# Side-chain replacements in a nanobody against a bacterial thioesterase domain

The starting design is a nanobody (VHH) that sits on a bacterial thioesterase domain-containing protein mainly through its CDR3 and CDR1 loops. All structures and binding outcomes here are computed, not measured.

Target: MTEPQSLSGSNLEQLGVQRGLAEHLGITFREASGTRVVAQMPVQPQVHQPFGILHGGASVVLAESVASTGAYLSVRDRGMLAVGLEINANHLRSVASGTVTATGTPIFQGRTTEVWSVEIADERGKLICVSRCTLAIIPMPEGAQPG

Starting design: QVQLQESGGGLVMTGGSLRLSCAVSGRTSFFPIRAWFRQAPGKEREFVSGMNWRSGSTYSADSVKDRFTISRDKTKNTVYLQMNSLKPEDTAVYYCAALEPLPFGVTLEGVTRDYWGQGTQVTVSS

A model of the two together, with the target as the first chain:
Amino acid sequence: MTEPQSLSGSNLEQLGVQRGLAEHLGITFREASGTRVVAQMPVQPQVHQPFGILHGGASVVLAESVASTGAYLSVRDRGMLAVGLEINANHLRSVASGTVTATGTPIFQGRTTEVWSVEIADERGKLICVSRCTLAIIPMPEGAQPG
Amino acid sequence: QVQLQESGGGLVMTGGSLRLSCAVSGRTSFFPIRAWFRQAPGKEREFVSGMNWRSGSTYSADSVKDRFTISRDKTKNTVYLQMNSLKPEDTAVYYCAALEPLPFGVTLEGVTRDYWGQGTQVTVSS
Repeated sequence: MTEPQSLSGSNLEQLGVQRGLAEHLGITFREASGTRVVAQMPVQPQVHQPFGILHGGASVVLAESVASTGAYLSVRDRGMLAVGLEINANHLRSVASGTVTATGTPIFQGRTTEVWSVEIADERGKLICVSRCTLAIIPMPEGAQPG
Repeated sequence: QVQLQESGGGLVMTGGSLRLSCAVSGRTSFFPIRAWFRQAPGKEREFVSGMNWRSGSTYSADSVKDRFTISRDKTKNTVYLQMNSLKPEDTAVYYCAALEPLPFGVTLEGVTRDYWGQGTQVTVSS
């Protein structure tokens, strides 16, 4: 007896599960755990700044997406949620096309805070952005629904 | 940690109606997506209708959107599927599911958690 397969991505878009900023920017996740997250973003017109290179803010969205996912995965089994507190980034190289890859790893995973490092590289492996993101670790309240 | 119990299936004539219920219990805060799937004999499981429990937004597959309506009762922690104008091709086992989205609404195989009920049989005779 087999269990049904997970929801398809296209059906989830209508529910807002896959809709939102990550989908609009084309962000996809290749690997995700509480100790490592890898995601990619295509560099296409929707993420360009007006002179035709990757917008630094789009890199920051990618970095925060990576860090918040990793932090959440590290704490969800304890009933905790990770919410963004601070992010900073240094933009080191321009890129106009192709796909960029972000890799996130934790620097610190405490009871109430986590700090994640995110490095973004182009297809040649050249570093285009380095980022540090702090997540606050807070309890997720049990649902307000009657039992 | 999340249990789902479907009910309301059965035998019905073509053109008839049924309402399926899915009671959800346990630690539901991380599982805001509720959905119905179905699987007919010899066919792959397919999405039927779903909702975001918190916002109330709904979506149904094109094949059923004019006939099936998903709804909720927050006080009973229950999701319903109202099925009208039933056809023999609606015959299937219907499953209720609760899904955890990752931040930014992403799903990833092996990482996203989901819970499923055992299914309830719906049979539409001609």

Numbering is sequential along each chain. CDR3 lies along the target helix bearing Ser68, Thr69, Tyr72 and Leu73 and forms salt bridges with target Arg76 and Asp77. CDR1 meets the target's C-terminal loop around Met140, while framework residues touch its N-terminal stretch.

Each variant is made from, and compared with, the best design so far, called the reference. Replacements are always in the nanobody.

## Variant 1: Phe30→Tyr

Phe30 in CDR1 rests against target Tyr72, Gly79 and Met140. Modeling suggests that, upon its replacement with tyrosine, the binder loses affinity. The pose shifts, and the ring leaves Tyr72 and Gly79 to lie against Leu81, Met140 and Pro141. The added hydroxyl finds no hydrogen-bond partner, which may make it costly here.

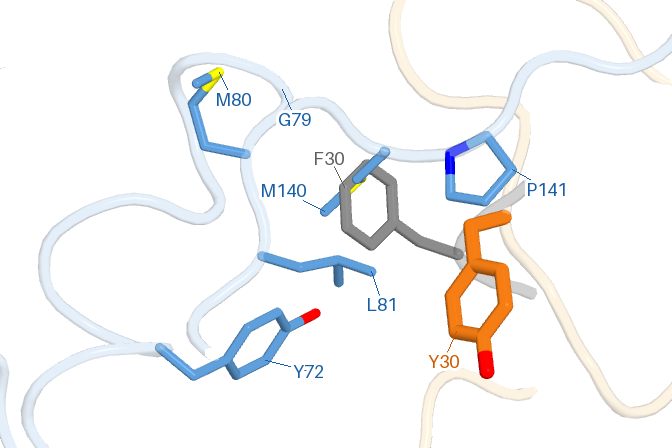
Phe30→Tyr near target Tyr72, Leu81 and Met140, with the old side chain gray, the new one orange and target residues blue. The close-ups each come from a single predicted structure, whose polar contacts are dashed; the discussion ignores those that don't recur across predictions.

## Variant 2: Thr107→Ile

Thr107 in CDR3 touches target Leu12. With isoleucine there, the binder appears in the model to bind more tightly. Ile107 packs against target Val17, and binder Leu102 gains contact with target Leu73. A fully nonpolar side chain probably suits this hydrophobic stretch better. This variant becomes the reference.

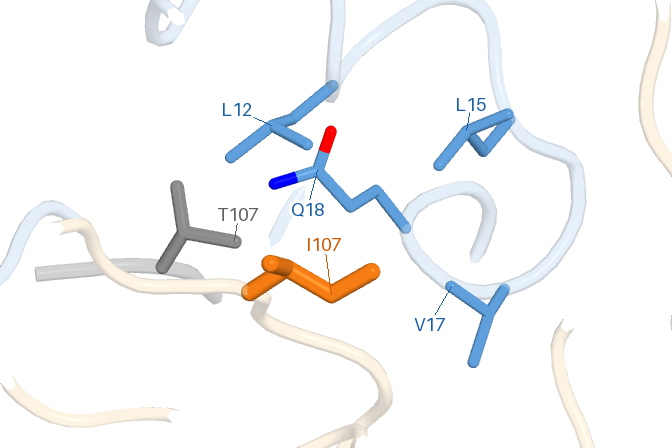
Thr107→Ile beside target Leu12, Leu15 and Val17.

## Variant 3: Ala35→Lys, Leu102→Val, Leu108→Tyr

Ala35 in CDR1 grazes target Leu15. In CDR3, Leu102 lies against target Tyr72 and Leu73, and Leu108 against target Phe29. Predicted affinity falls far below the reference, and no reliable pose emerges. A new charge, a shorter side chain and a bulkier one could each disturb nonpolar packing, but their effects cannot be separated.

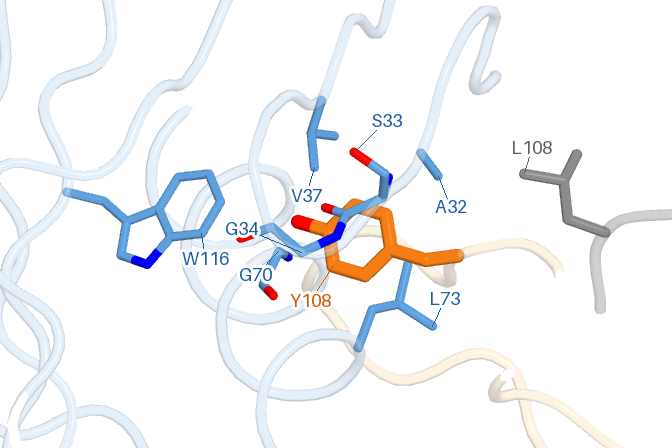
Leu108→Tyr, laid onto the earlier design's pose, near target Ala32, Val37 and Leu73.

## Variant 4: Phe30→Tyr

With Ile107 in place, Phe30 nestles among target Tyr72, Arg76, Gly79, Met80, Leu81 and Met140. What tyrosine does here, according to the model, is reduce binding. The pose moves, the ring keeps only Met140, and binder Glu100 stops packing against target Arg76. Again the hydroxyl seems to go unpaired at the interface.

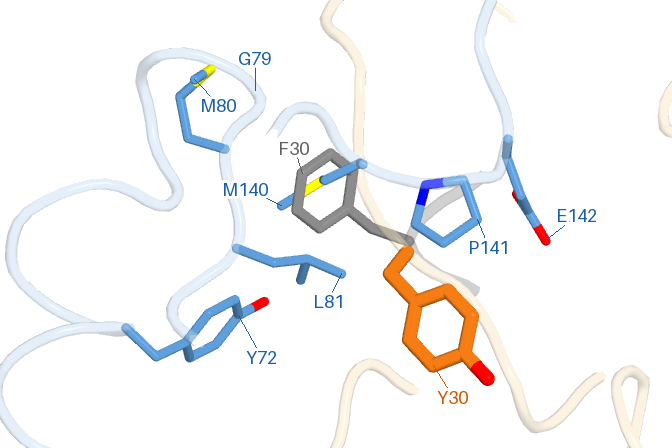
Phe30→Tyr near target Tyr72, Gly79 and Met140.

## Variant 5: Ser29→Asn

Binder Ser29 in CDR1 leans on target Met140. Modeling suggests that asparagine costs the binder affinity. In a shifted pose, Asn29 only brushes Met140 and Ala144, and neighboring binder Phe30 loses target Tyr72. The larger amide may fit poorly against the C-terminal loop.

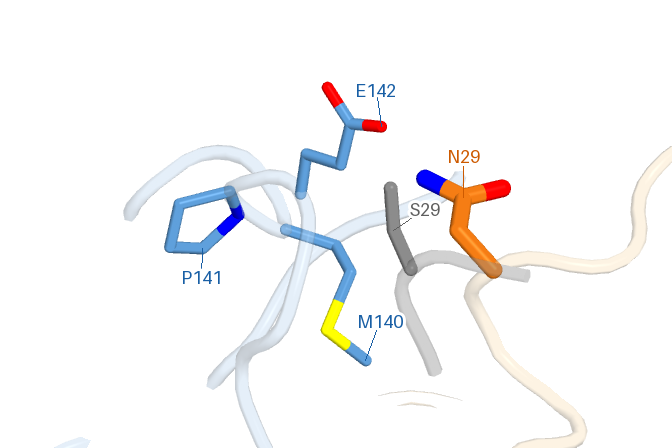
Ser29→Asn beside target Met140, Pro141 and Glu142.

## Variant 6: Arg113→Met

Arg113 in CDR3 forms a salt bridge with target Asp77 and lies against Arg76, despite their like charges. With methionine, the binder is predicted to bind much less tightly, and the model cannot place it with confidence. Methionine offers length without charge, so losing the salt bridge is a plausible cause.

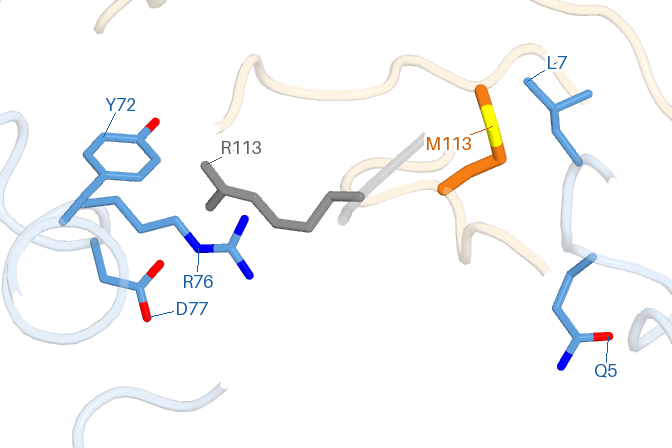
Arg113→Met near target Arg76 and Asp77.

## Variant 7: Arg113→Asp

This replacement reverses the charge of the same arginine, which sits by target Arg76 and Asp77. Computed affinity is again greatly diminished, with no dependable pose. Aspartate might pair with Arg76, but it is short and could repel Asp77. Both results suggest that arginine's charge and reach matter in this reference.

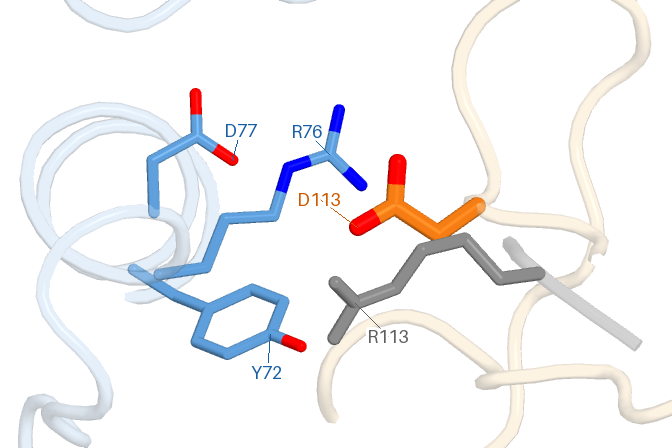
Arg113→Asp near target Tyr72, Arg76 and Asp77.

## Variant 8: Phe104→Ala

Phe104 in CDR3 presses against target Glu64 and Ser65. What alanine does is boost predicted binding. The pose adjusts, and Ala104 contacts target Phe29. A large hydrophobic ring is probably a poor match for those polar residues, and removing it may let the loop settle. This variant becomes the reference.

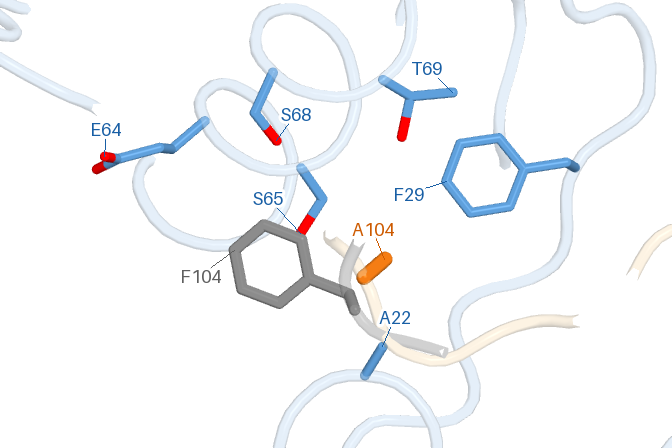
Phe104→Ala among target Phe29, Glu64 and Ser65.

## Variant 9: Phe30→Tyr, Ser55→Thr, Gly105→Asn

Phe30 contacts target Tyr72, Arg76, Gly79 and Met140. Ser55 in CDR2 has no lasting contact, and Gly105 in CDR3 skims target Val17 and Gln18. Modeling suggests a large loss of affinity. Asn105 touches Val17 and hydrogen-bonds to the target's Arg19 backbone, but the pose shifts and Tyr30 disengages. Losing that anchor may outweigh the new bond, though no single replacement can be blamed.

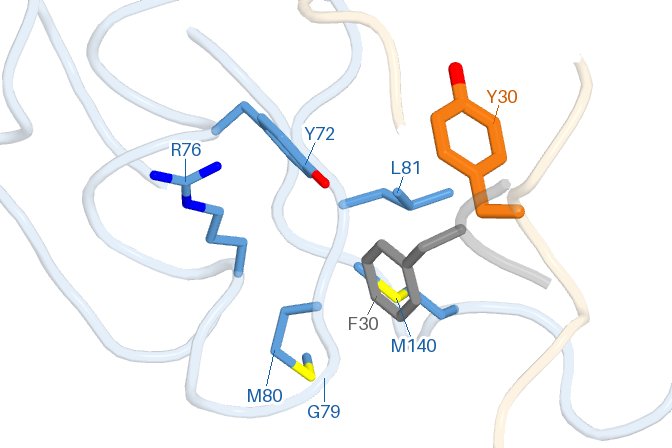
Phe30→Tyr with target Tyr72, Arg76, Gly79 and Met140.

## Variant 10: Ser29→Thr, Phe30→Ala, Ile33→Leu

In CDR1, Ser29 touches target Met140, Phe30 spans target Tyr72, Arg76, Gly79 and Met140, and Ile33 meets target Val17. With these replacements, the modeled binder appears to bind less tightly. In the altered pose, Thr29 hydrogen-bonds to the target backbone at Pro141 and Gly143, and Leu33 keeps Val17, but Ala30 reaches only Met140. The missing ring is a likely cause, although it is not tested alone.

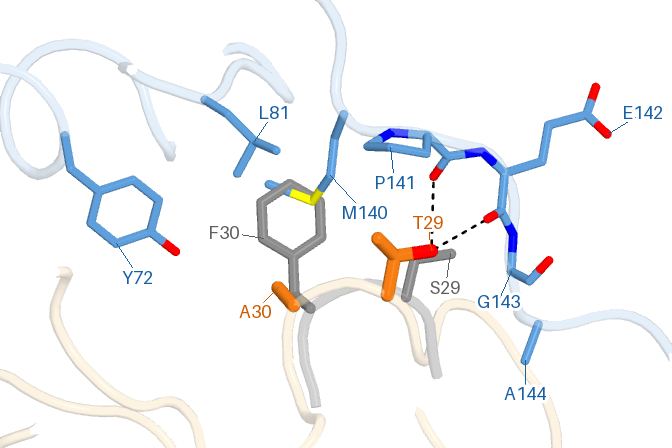
Ser29→Thr and Phe30→Ala near target Tyr72, Met140, Pro141 and Gly143.

## Variant 11: Gly110→Pro

Gly110 in CDR3 makes no consistent contact with the target. With proline, predicted affinity drops far below the reference. Pro110 makes none either, but the pose shifts: binder Ile107 loses target Val17, and binder Tyr59 loses target Gly16 and Arg19. Proline restricts the backbone, so it may act by reshaping the loop.

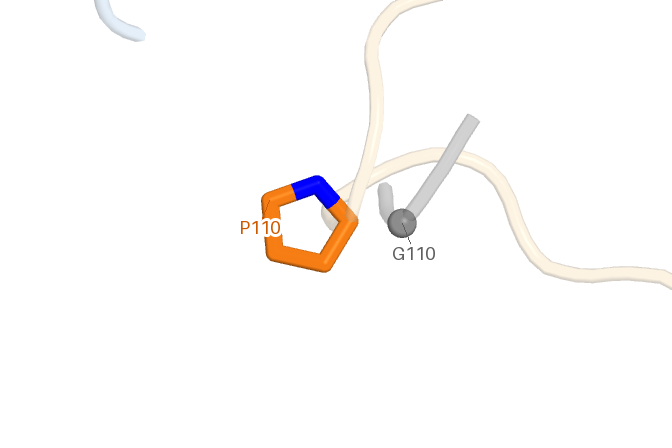
Gly110→Pro, with no target residue close enough to be drawn.

## Variant 12: Tyr59→Gln, Glu109→Leu, Val111→Met

Tyr59 in CDR2 rests on target Gly16 and Arg19. In CDR3, Glu109 pairs its backbone with target Ser8, while Val111 contacts target Ala32 and Leu73 and makes a backbone hydrogen bond to Arg76. What these replacements do is sharply reduce computed binding.

Gln59 bonds to the Gly16 backbone, Leu109 pairs with the target's Glu13 backbone, and Met111 adds target Leu12. The shifted pose also separates binder Ser29 from target Met140 and binder Ala104 from target Phe29. These contacts do not readily explain so large a loss.

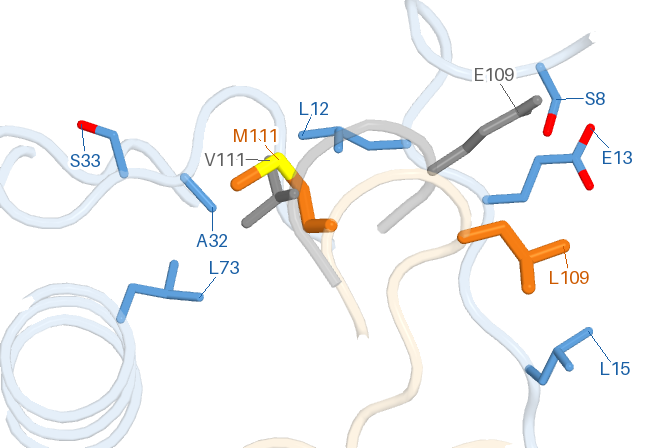
Val111→Met and Glu109→Leu near target Leu12, Glu13, Ala32 and Leu73.

## Variant 13: Phe30→Tyr, Gly110→Pro, Asp114→Ser

Phe30 sits against target Tyr72, Arg76, Gly79 and Met140, while Gly110 and Asp114 in CDR3 have no stable contacts. Modeling suggests that, upon these replacements, the binder gains affinity, and this variant becomes the reference.

Tyr30 keeps the ring's contacts and now hydrogen-bonds to the target backbone at Arg76 and Met80. Pro110 meets target Leu12, Ser114 stays uninvolved, and the shifted pose gathers binder Phe37, Phe47 and Tyr59 around target Val17. The tyrosine and proline each fare worse alone, so the gain seems to belong to the combination, perhaps because this pose gives both of them partners. The share of Ser114 is unknown.

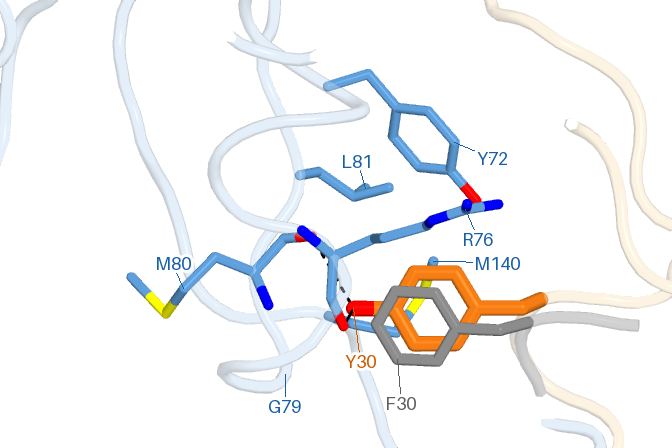
Phe30→Tyr among target Tyr72, Arg76, Met80 and Met140.

## Variant 14: Thr28→Val, Ser29→Thr, Gly105→Ser

Thr28 in CDR1 lightly touches target Ala144. Ser29 lies on target Met140 and hydrogen-bonds to the backbone of Pro141 and Gly143, while Gly105 bonds through its own backbone to target Gln18. With these replacements, the binder is expected to bind far less tightly, and its placement is uncertain. Added bulk at 29 or lost flexibility at 105 could contribute, but neither is isolated.

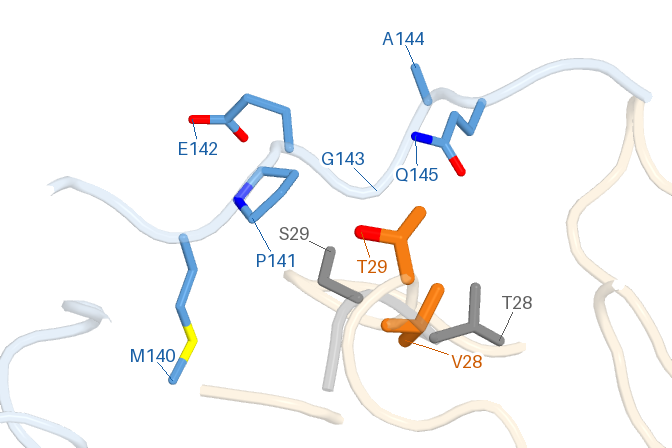
Ser29→Thr and Thr28→Val along the target loop from Met140 to Gln145.

## Variant 15: Ser29→Trp

Binder Ser29 holds target Met140 and the backbone of Pro141 and Gly143. With tryptophan, predicted affinity is diminished versus the reference. Trp29 spreads over Met140, Pro141 and Ala144 but forms no hydrogen bonds to them. The extra packing apparently does not repay their loss.

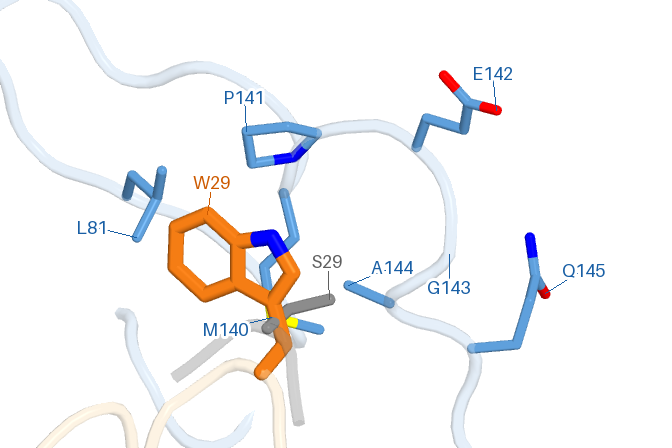
Ser29→Trp beside target Met140, Pro141, Gly143 and Ala144.

## Variant 16: Pro103→Arg

Pro103 in CDR3 fits against the target helix at Ser68, Thr69 and Tyr72. What arginine does is greatly reduce modeled binding. The pose changes, and Arg103 leaves that site for a salt bridge with target Glu23, while binder Phe37 and Phe47 lose target Val17. The charge pair is probably a poor trade for proline's compact fit and rigidity.

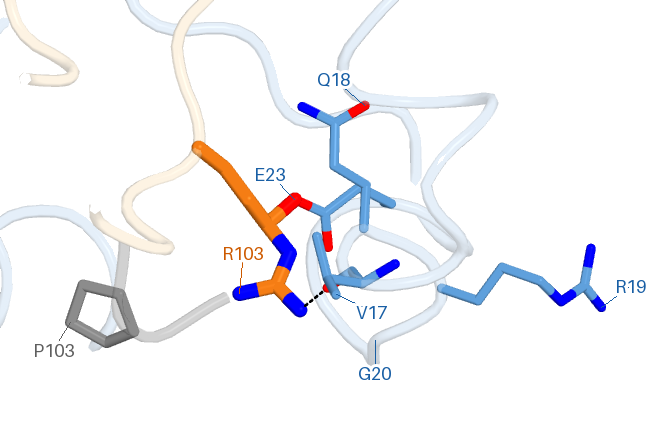
Pro103→Arg near target Arg19 and Glu23, with the old binder laid onto the new pose.

## Variant 17: Pro110→Val

Pro110 lies against target Leu12. Modeling suggests that, upon the change to valine, the binder loses much of its affinity. Val110 finds no regular partner, and the shifted pose parts binder Leu102 from target Thr69 and binder Val106 from target Gln14. Since valine is also nonpolar, this reference likely depends on proline's backbone constraint.

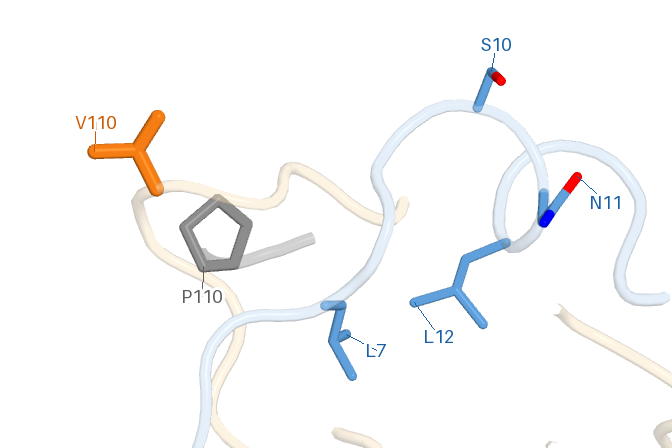
Pro110→Val near target Leu7, Asn11 and Leu12.

## What this target wants from a binder

The best design overall is variant 13, carrying Phe30→Tyr, Phe104→Ala, Thr107→Ile, Gly110→Pro and Asp114→Ser. It is predicted to bind far better than the starting design, with a confidently modeled interface.

Final design: QVQLQESGGGLVMTGGSLRLSCAVSGRTSYFPIRAWFRQAPGKEREFVSGMNWRSGSTYSADSVKDRFTISRDKTKNTVYLQMNSLKPEDTAVYYCAALEPLPAGVILEPVTRSYWGQGTQVTVSS

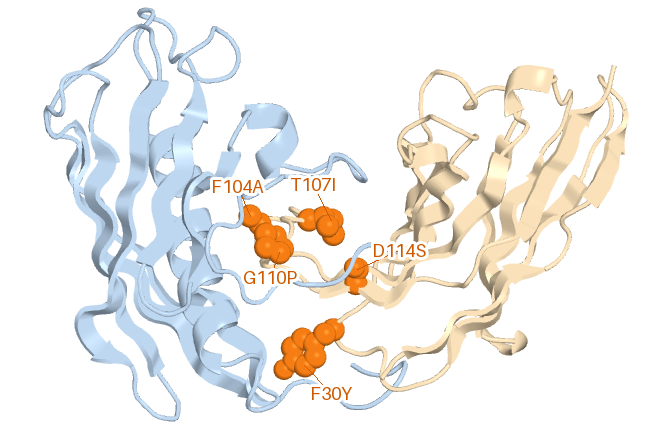
The final complex, with the target pale blue, the binder pale orange and side chains that differ from the start as orange spheres.

The predictions favor a largely nonpolar CDR3. Binder Leu102 and compact Pro103 cover the target helix, with Val111 on target Leu73 and Ala32. Position 104 does better with small alanine than with phenylalanine, joining Val106 and Leu108 at target Phe29. Position 107 favors hydrophobic isoleucine, which shares target Val17 with binder Phe37, Phe47, Tyr59 and Leu99. The backbones of Ile107 and Glu109 pair with target Leu15 and Glu13.

In CDR1, the predictions favor small, hydrogen-bonding serine at 29 and an aromatic ring at 30, between target Tyr72 and Met140. Tyr30 and Pro110 are favored only as a set with Ser114. Binder Arg27 and Glu100 supply salt bridges to target Glu142 and Arg76. Arginine remains the safest choice at 113, although its bridge to target Asp77 is absent from the final model and its replacements were tried only in an earlier reference.

The predictions argue against bulk at binder positions 29 and 104, a long charged residue at 103, and exchanging Pro110 for valine once the loop has settled around it. They also caution against valuing a new hydrogen bond or salt bridge when the pose that forms it gives up existing packing.